Engineer: The target is an AAA family ATPase from Actinomycetes: MDYPSPLPFRRNAPLPVRRIEELGVEPADRRRWPATIPAVRNVLDQGLDLERLTVIVGENGSGKSTLVEAIAEAYGLNPEGGTHNARHSTQRTESGLAENLKLIRAGGASRKGVFLRAETMHGHFAYLDSIADQNTASDRNNFQSHGESFIEYFSHRSRINGLWIFDEAESALSFNGCLLLMAQVTRLLEDGCQVIMSTHSPLLASLAGADSPVDETMILQLDDFGIHHKEYDDLALVQDWRRFLEEPGGYLRHLI

The starting nanobody, numbered sequentially along its chain, is: QVQLQESGGGLVQPGGSLRLSCAASGSIFKAYRMGWYRQPPGKQREWVATINSSGKTYYADSVKGRFAISRDNAKNTVYLQMNDLKPEDTAVYYCNAKEKGASSWGQGTQVTVSS

Predicted structure:
Amino acid sequence: MDYPSPLPFRRNAPLPVRRIEELGVEPADRRRWPATIPAVRNVLDQGLDLERLTVIVGENGSGKSTLVEAIAEAYGLNPEGGTHNARHSTQRTESGLAENLKLIRAGGASRKGVFLRAETMHGHFAYLDSIADQNTASDRNNFQSHGESFIEYFSHRSRINGLWIFDEAESALSFNGCLLLMAQVTRLLEDGCQVIMSTHSPLLASLAGADSPVDETMILQLDDFGIHHKEYDDLALVQDWRRFLEEPGGYLRHLI
Amino acid sequence: QVQLQESGGGLVQPGGSLRLSCAASGSIFKAYRMGWYRQPPGKQREWVATINSSGKTYYADSVKGRFAISRDNAKNTVYLQMNDLKPEDTAVYYCNAKEKGASSWGQGTQVTVSS
Repeated sequence: MDYPSPLPFRRNAPLPVRRIEELGVEPADRRRWPATIPAVRNVLDQGLDLERLTVIVGENGSGKSTLVEAIAEAYGLNPEGGTHNARHSTQRTESGLAENLKLIRAGGASRKGVFLRAETMHGHFAYLDSIADQNTASDRNNFQSHGESFIEYFSHRSRINGLWIFDEAESALSFNGCLLLMAQVTRLLEDGCQVIMSTHSPLLASLAGADSPVDETMILQLDDFGIHHKEYDDLALVQDWRRFLEEPGGYLRHLI
Repeated sequence: QVQLQESGGGLVQPGGSLRLSCAASGSIFKAYRMGWYRQPPGKQREWVATINSSGKTYYADSVKGRFAISRDNAKNTVYLQMNDLKPEDTAVYYCNAKEKGASSWGQGTQVTVSS
């Protein structure tokens, strides 16, 4: 088994998906879900440019997972998560949005990719637990650290240079697990990979923030009015957490 | 850490234009992500525009279509062209430079849009 060499000079590698647009021969009906979601309509109407690191934030129902799943499916990745779409996969995304999308890639870009999602991370823990069941006491200890173990597995076994898509992958991780994931994502970006990440985490979103080691970043905030370009410090998520942590009493008094 | 100096602020009537400049000291300016922020009176600082090292630009919704950020790597300078100015654009404007592990801010330049 050949180990790929590190790619120290791939910082400007071409983007597997530099833009998404509506596929002109398959227009989506704006009256039907998912095109009724404002963010989805924005993409269908105007297209959306992507960056080396694109972070997508927003509340549930804003279209984050719908967009990320559709991009993954249109790129040829298994909608349940993983690498290239297997021929035997029977599951497609419920939205059907991928059928209406055209992915524009930069010339010479990789066609490889990985889709990591909350459900996939959970299944990996269940799988790891199942193969460790030879020792029940050991299984309980392993289960408590599965988030950190998965990050180690990820870092040592996956060397795919291409598009990485994360759909709230942090949901199974401790604070330290999130920091380790952030380090791994930074390494992917330095190696020339492209990352699309939907998240609720101000930790993960900070990868596109002012102090990020990555320059080619973009943050999209999705809400009831569509898609908005933001910097990290202007995210509603970040501002709400900062105000709360600075003066918790200001919020707690309003609960009564 | 790079030193930044803003200029070009002033008093302007609504509908007018201003061009802000931010001169950066240092020899590796082109590797920096550059941005403009503003702090309106009595409010927190808010993001206005960003230009990354490859020249790609992003704008806050409130200024999109009216403001244009640009960079001149030969002169180590970032510009903010502000057109169709509104009273809501009144603020101290700050230049920001970011490179891996380092963030620098200018001292700010006052822009006042008076009706």

Analyst: Every structure and binding outcome here comes from computation, not measurement.

Engineer: The first candidate is Y58V+K100Q. In CDR2, Y58 hydrogen-bonds to target E51 and rests against E51, M218 and H229, while K100 in CDR3 grazes target P213. How would you describe the impact on binding?

Analyst: Strongly negative, by prediction, so the starting design stays our template. No reliable pose emerges. Valine lacks tyrosine's reach and hydroxyl, a plausible cause, though the two substitutions cannot be separated.

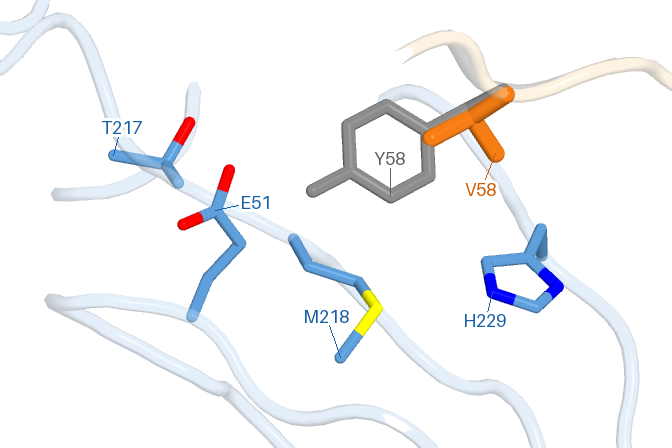
Y58V overlaid on the template's pose near target E51, M218 and H229, with the old side chain gray, the new one orange and target residues blue. In every panel, a dashed line is a polar contact in that particular model; only those that persist from model to model count as bonds in the text.

Engineer: In CDR1, R33 forms a salt bridge with target E231 and hydrogen-bonds to T217 and the D215 backbone. T50 in CDR2 hydrogen-bonds to target E231. Does R33K+T50V represent an improvement?

Analyst: No, a large predicted regression, with no dependable pose. Lysine offers fewer hydrogen-bonding directions than arginine and valine has no hydroxyl, so E231 may lose out twice.

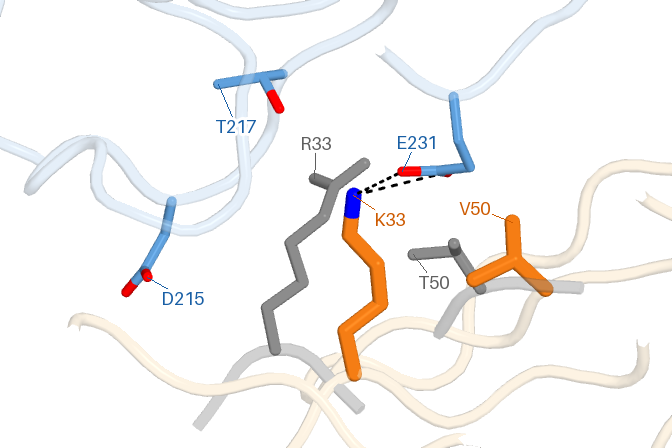
R33K+T50V beside target D215, T217 and E231.

Engineer: K56 in CDR2 lies against target E51 and hydrogen-bonds to the L50 backbone. In CDR3, K98 rests on target A210 and E99 has no lasting contact. Is K56R+K98R+E99K better, worse or the same?

Analyst: Better, in the prediction, and it becomes the template. R56 keeps the old contacts and adds a salt bridge to target E51, R98 adds one to E231, and K99 just brushes A210. Extra positive charge probably suits this acidic surface, but no single substitution can take the credit.

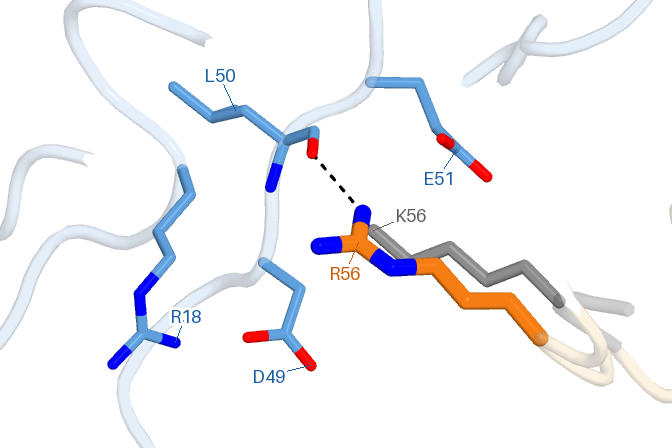
K56R among target R18, D49, L50 and E51.

Engineer: R33 still pairs with target E231 and bonds to D215 and T217, while S53 in CDR2 only skims D215. What is the impact of R33E+S53T?

Analyst: Most likely very negative, and the model finds no convincing pose. A glutamate at 33 would face the target's own carboxylates, so repulsion is a reasonable suspect. The part played by S53T is unknown.

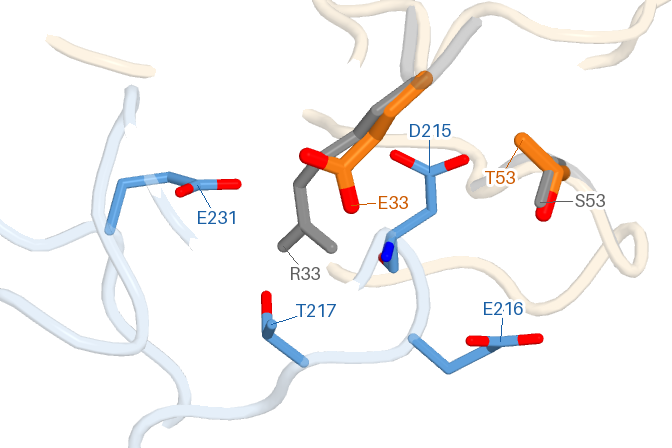
R33E+S53T overlaid on the template's pose near target D215, E216, T217 and E231.

Engineer: G101 in CDR3 makes only slight contact with target A210 and D211. Is G101R an improvement?

Analyst: Yes, a large predicted improvement, and our new template. R101 forms a salt bridge with E190 on a target helix, sits against P213 and makes a backbone-to-backbone hydrogen bond with S212. Binder R33, N52 and S53 also engage target E216, although R33 gives up hydrogen bonds to D215 and T217, and R56 its packing on E51. Arginine seems to reach an acid that glycine cannot, with the rest of the interface adjusting.

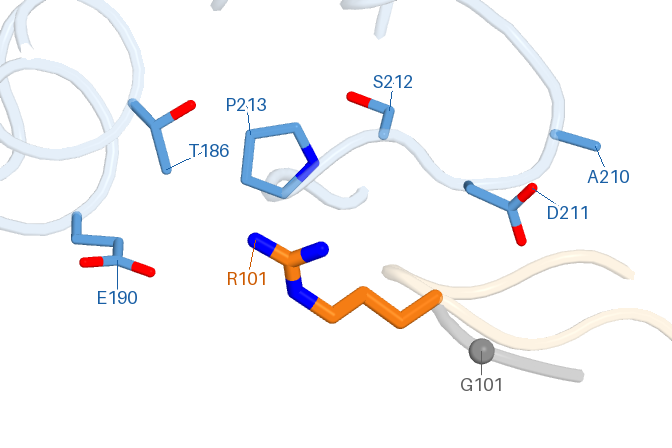
G101R beside target E190, D211, S212 and P213.

Engineer: Y58 hydrogen-bonds to target E51 and leans on M218 and H229. Does Y58N bind better, worse or the same?

Analyst: Far worse, as modelled, with no trustworthy pose. This substitution stands alone, so the loss belongs to position 58. Asparagine can hydrogen-bond, but is probably too short to reach E51 and has no ring to cover M218 and H229.

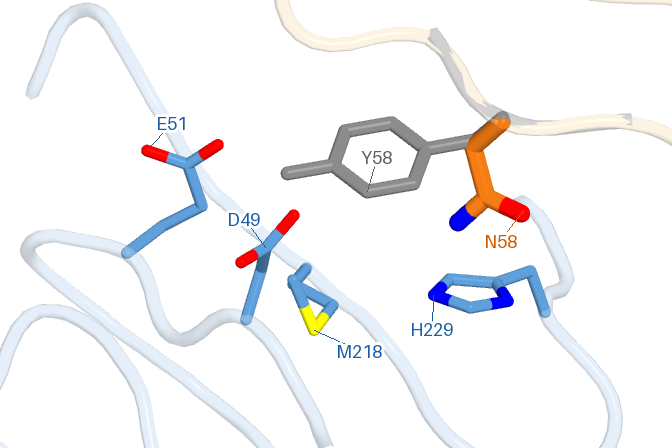
Y58N overlaid on the template's pose near target D49, E51, M218 and H229.

Engineer: R98 now forms a salt bridge with target E231 and hydrogen-bonds to T217 and the G209 backbone. How would you describe the impact of R98K?

Analyst: Sharply negative, most likely. K98 merely rests on target A210. Despite a few new contacts elsewhere, R33 loses its salt bridge to target E216, K100 its contact with V214, and R101 its backbone bond to S212. Charge alone appears insufficient: arginine's broad guanidinium group can hold several partners at once, which may steady CDR3.

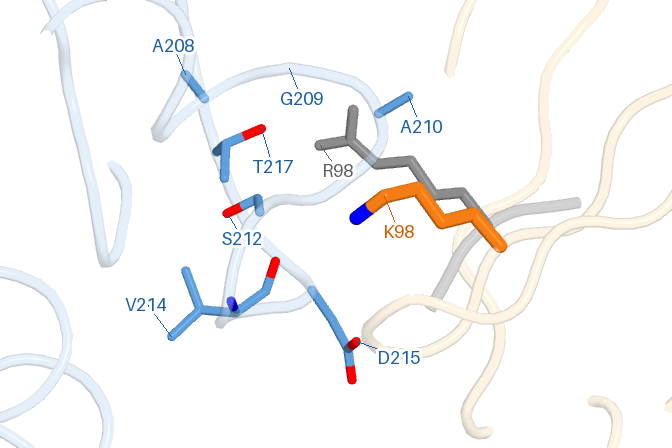
R98K near target G209, A210 and T217.

Engineer: N52 in CDR2 hydrogen-bonds to target E51 and lies against E216, and A102 in CDR3 grazes target A210. Does N52E+A102R improve binding?

Analyst: No, a steep regression is predicted, and the placement becomes uncertain. Putting a negative charge between two target glutamates is a likely problem, though the bulky arginine at 102 could contribute.

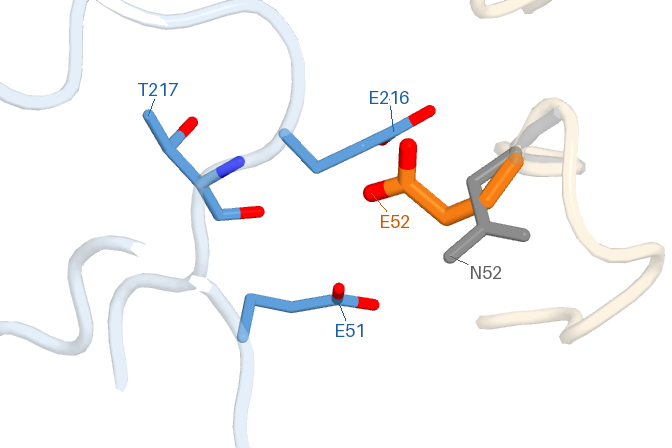
N52E overlaid on the template's pose near target E51, E216 and T217.

Engineer: R33 bridges target E216 and E231 and bonds to the T217 backbone. S53 hydrogen-bonds to E216 through both side chain and backbone. Is R33T+S53N better, worse or the same?

Analyst: Much worse, by prediction, without a credible pose. Threonine is short and neutral, so it presumably cannot span the two acids. S53N may share the blame.

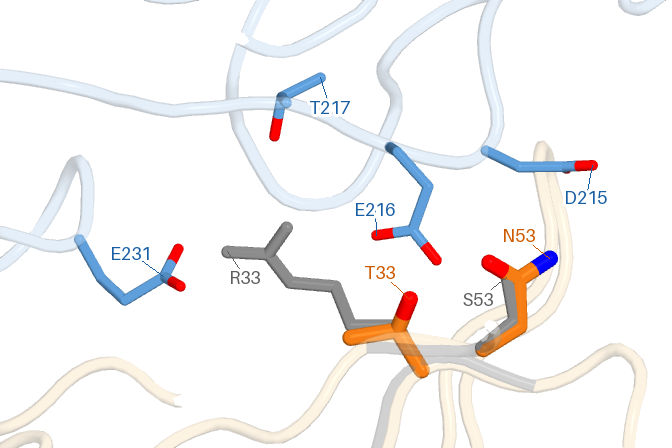
R33T+S53N overlaid on the template's pose near target D215, E216, T217 and E231.

Engineer: I28 in CDR1 has no persistent target contact, and R98 holds target G209, T217 and E231. What impact does I28S+R98K have?

Analyst: A heavily negative one, most likely. S28 makes no stable contact either, and K98 again only sits against target A210. The links from R33 to target E216 and from K100 to V214 disappear again. This resembles R98K alone, suggesting that the lysine explains the loss.

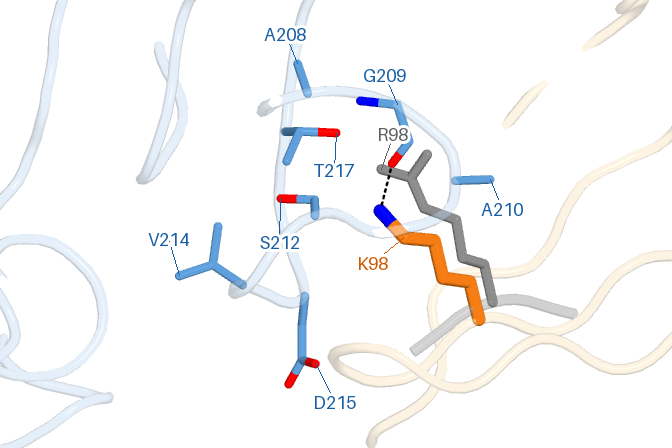
R98K near target G209, A210, V214 and T217.

Engineer: R56 forms salt bridges with target D49 and E51 and hydrogen-bonds to the backbones of R18 and L50, despite R18's nearby positive charge. R33 spans target E216 and E231. Is R33S+R56F an improvement?

Analyst: No, a major computed regression, with no well-defined pose. Neither serine nor phenylalanine can form a salt bridge, so two acidic patches probably lose their partners together.

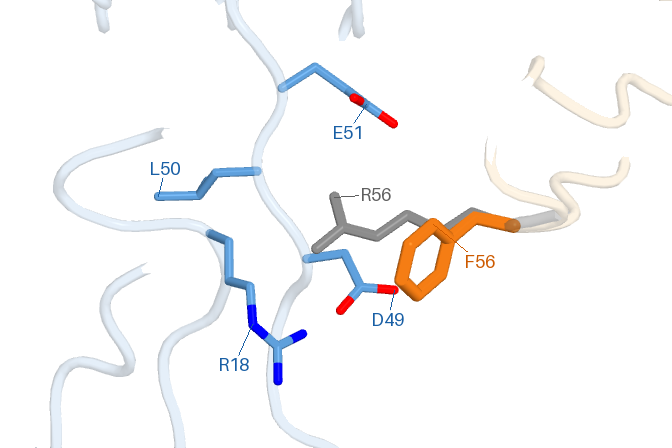
R56F overlaid on the template's pose near target R18, D49, L50 and E51.

Engineer: In CDR3, A102 lightly touches target A210 and S103 makes no regular contact. How does A102L+S103R compare with the template?

Analyst: Worse, in the prediction. R103 settles against target A210 without gaining a salt bridge, and L102 finds no lasting partner. R101 loses its bonds to target E190 and S212, and K100 loses V214. The added bulk may shift the loop, costing more than the new contact is worth.

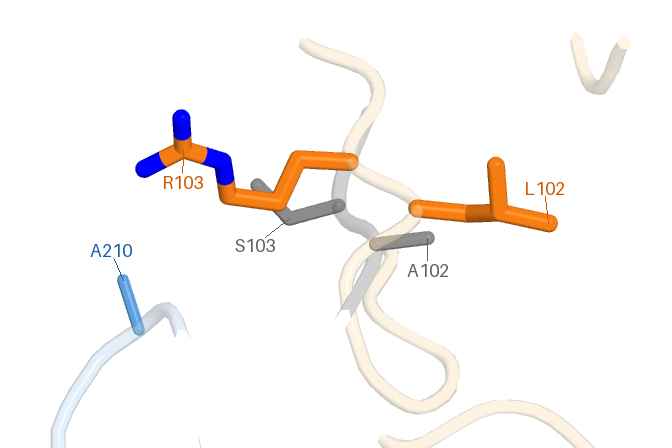
A102L+S103R beside target A210.

Engineer: In CDR2, S53 bonds to target E216, R56 pairs with D49 and E51, and Y58 contacts E51, M218 and H229. How would you describe the impact of S53V+R56Y+Y58Q?

Analyst: Very negative, most likely, and no pose can be relied on. A hydroxyl, a positive charge and the ring at 58 all go at once. Losing that ring could be enough, judging by Y58N, but the shares are unknown.

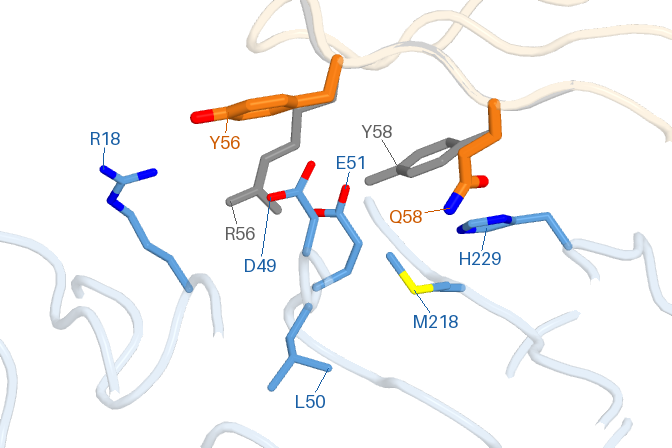
R56Y+Y58Q overlaid on the template's pose near target D49, E51, M218 and H229.

Engineer: S53 hydrogen-bonds to target E216. K100 lies along target P213 and V214, near the like charge of R11, and its backbone bonds to D215. Does S53K+K100R represent an improvement?

Analyst: Yes, a predicted improvement, and it takes over as the template. K53 keeps the backbone bond to target E216 and adds a salt bridge with D215. R100 gains a salt bridge with target E190 and a hydrogen bond to the P213 backbone, while packing against R11 and V214. Both now pair with acids, so either could account for the gain.

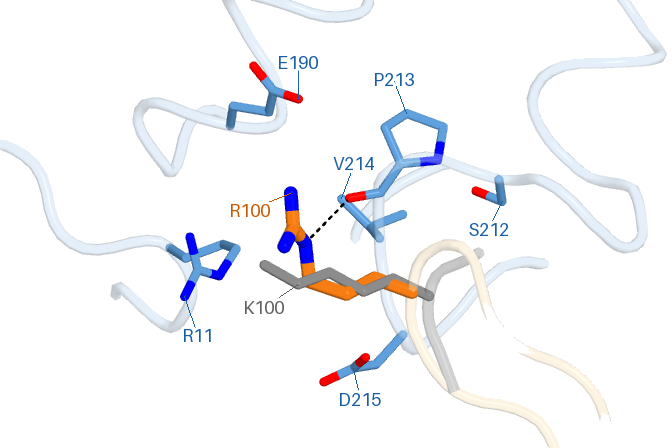
K100R among target R11, E190, P213, V214 and D215.

Engineer: Y59 in CDR2 just brushes target H229, and R100 engages target E190, R11 and the P213 to D215 stretch. Is Y59F+R100K better, worse or the same?

Analyst: About the same, as modelled, so the template stands. F59 touches target H229 just as lightly. K100 lacks the E190 salt bridge but packs along P213, V214 and D215 and keeps its backbone bond. That bridge seems dispensable, perhaps because R101 already pairs with E190. This hints that S53K matters more in the previous gain, though Y59F clouds the comparison.

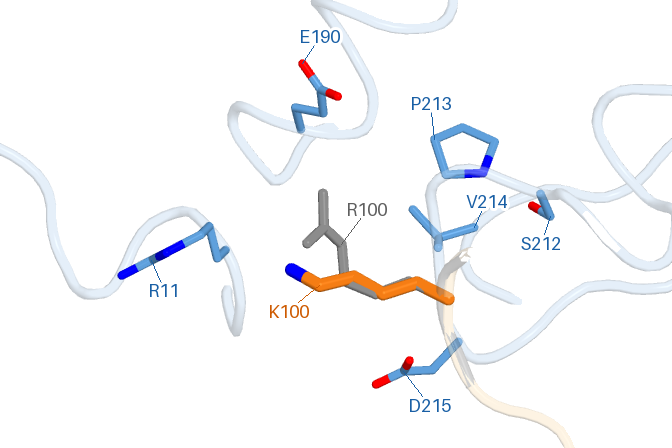
R100K among target R11, E190, P213, V214 and D215.

Engineer: Which design is best overall?

Analyst: The one carrying S53K+K56R+K98R+E99K+K100R+G101R, which has a confidently modelled interface and is predicted to bind far better than the start: QVQLQESGGGLVQPGGSLRLSCAASGSIFKAYRMGWYRQPPGKQREWVATINKSGRTYYADSVKGRFAISRDNAKNTVYLQMNDLKPEDTAVYYCNARKRRASSWGQGTQVTVSS

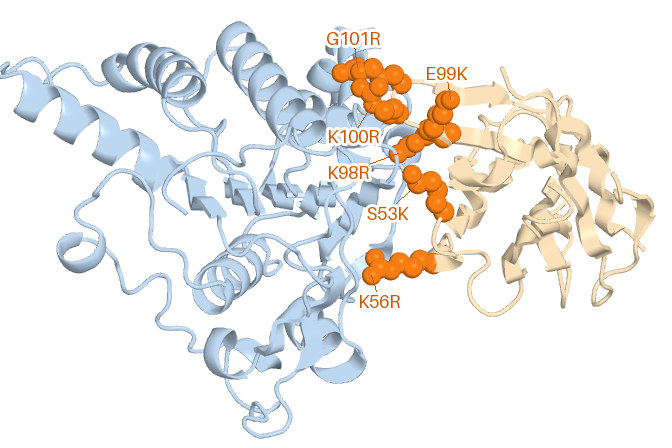
The final complex, with the target pale blue, the binder pale orange and side chains that differ from the start as orange spheres.

Engineer: What does this target want from a binder?

Analyst: The predictions favor long, positive side chains that reach its acids. The clearest cases are arginine at binder position 101, for target E190, and at 98, for E231, T217 and G209. Evidence from combined substitutions supports R33 between target E216 and E231, R56 at D49 and E51, and K53 at D215. Position 100 appears to accept lysine or arginine.

They also favor tyrosine at 58, against target E51, M218 and H229, and probably a neutral hydrogen-bonding residue at 52. Framework W47, lying on target H229 to E231, and D61, bonded to H228, complete the interface but are untested.

They argue against acids at 33 or 52, smaller side chains at 33 or 58, uncharged rings at 56, lysine at 98, and extra bulk at 102 and 103. Added positive charge seems to pay mainly where it can reach a partner without displacing the contacts already there.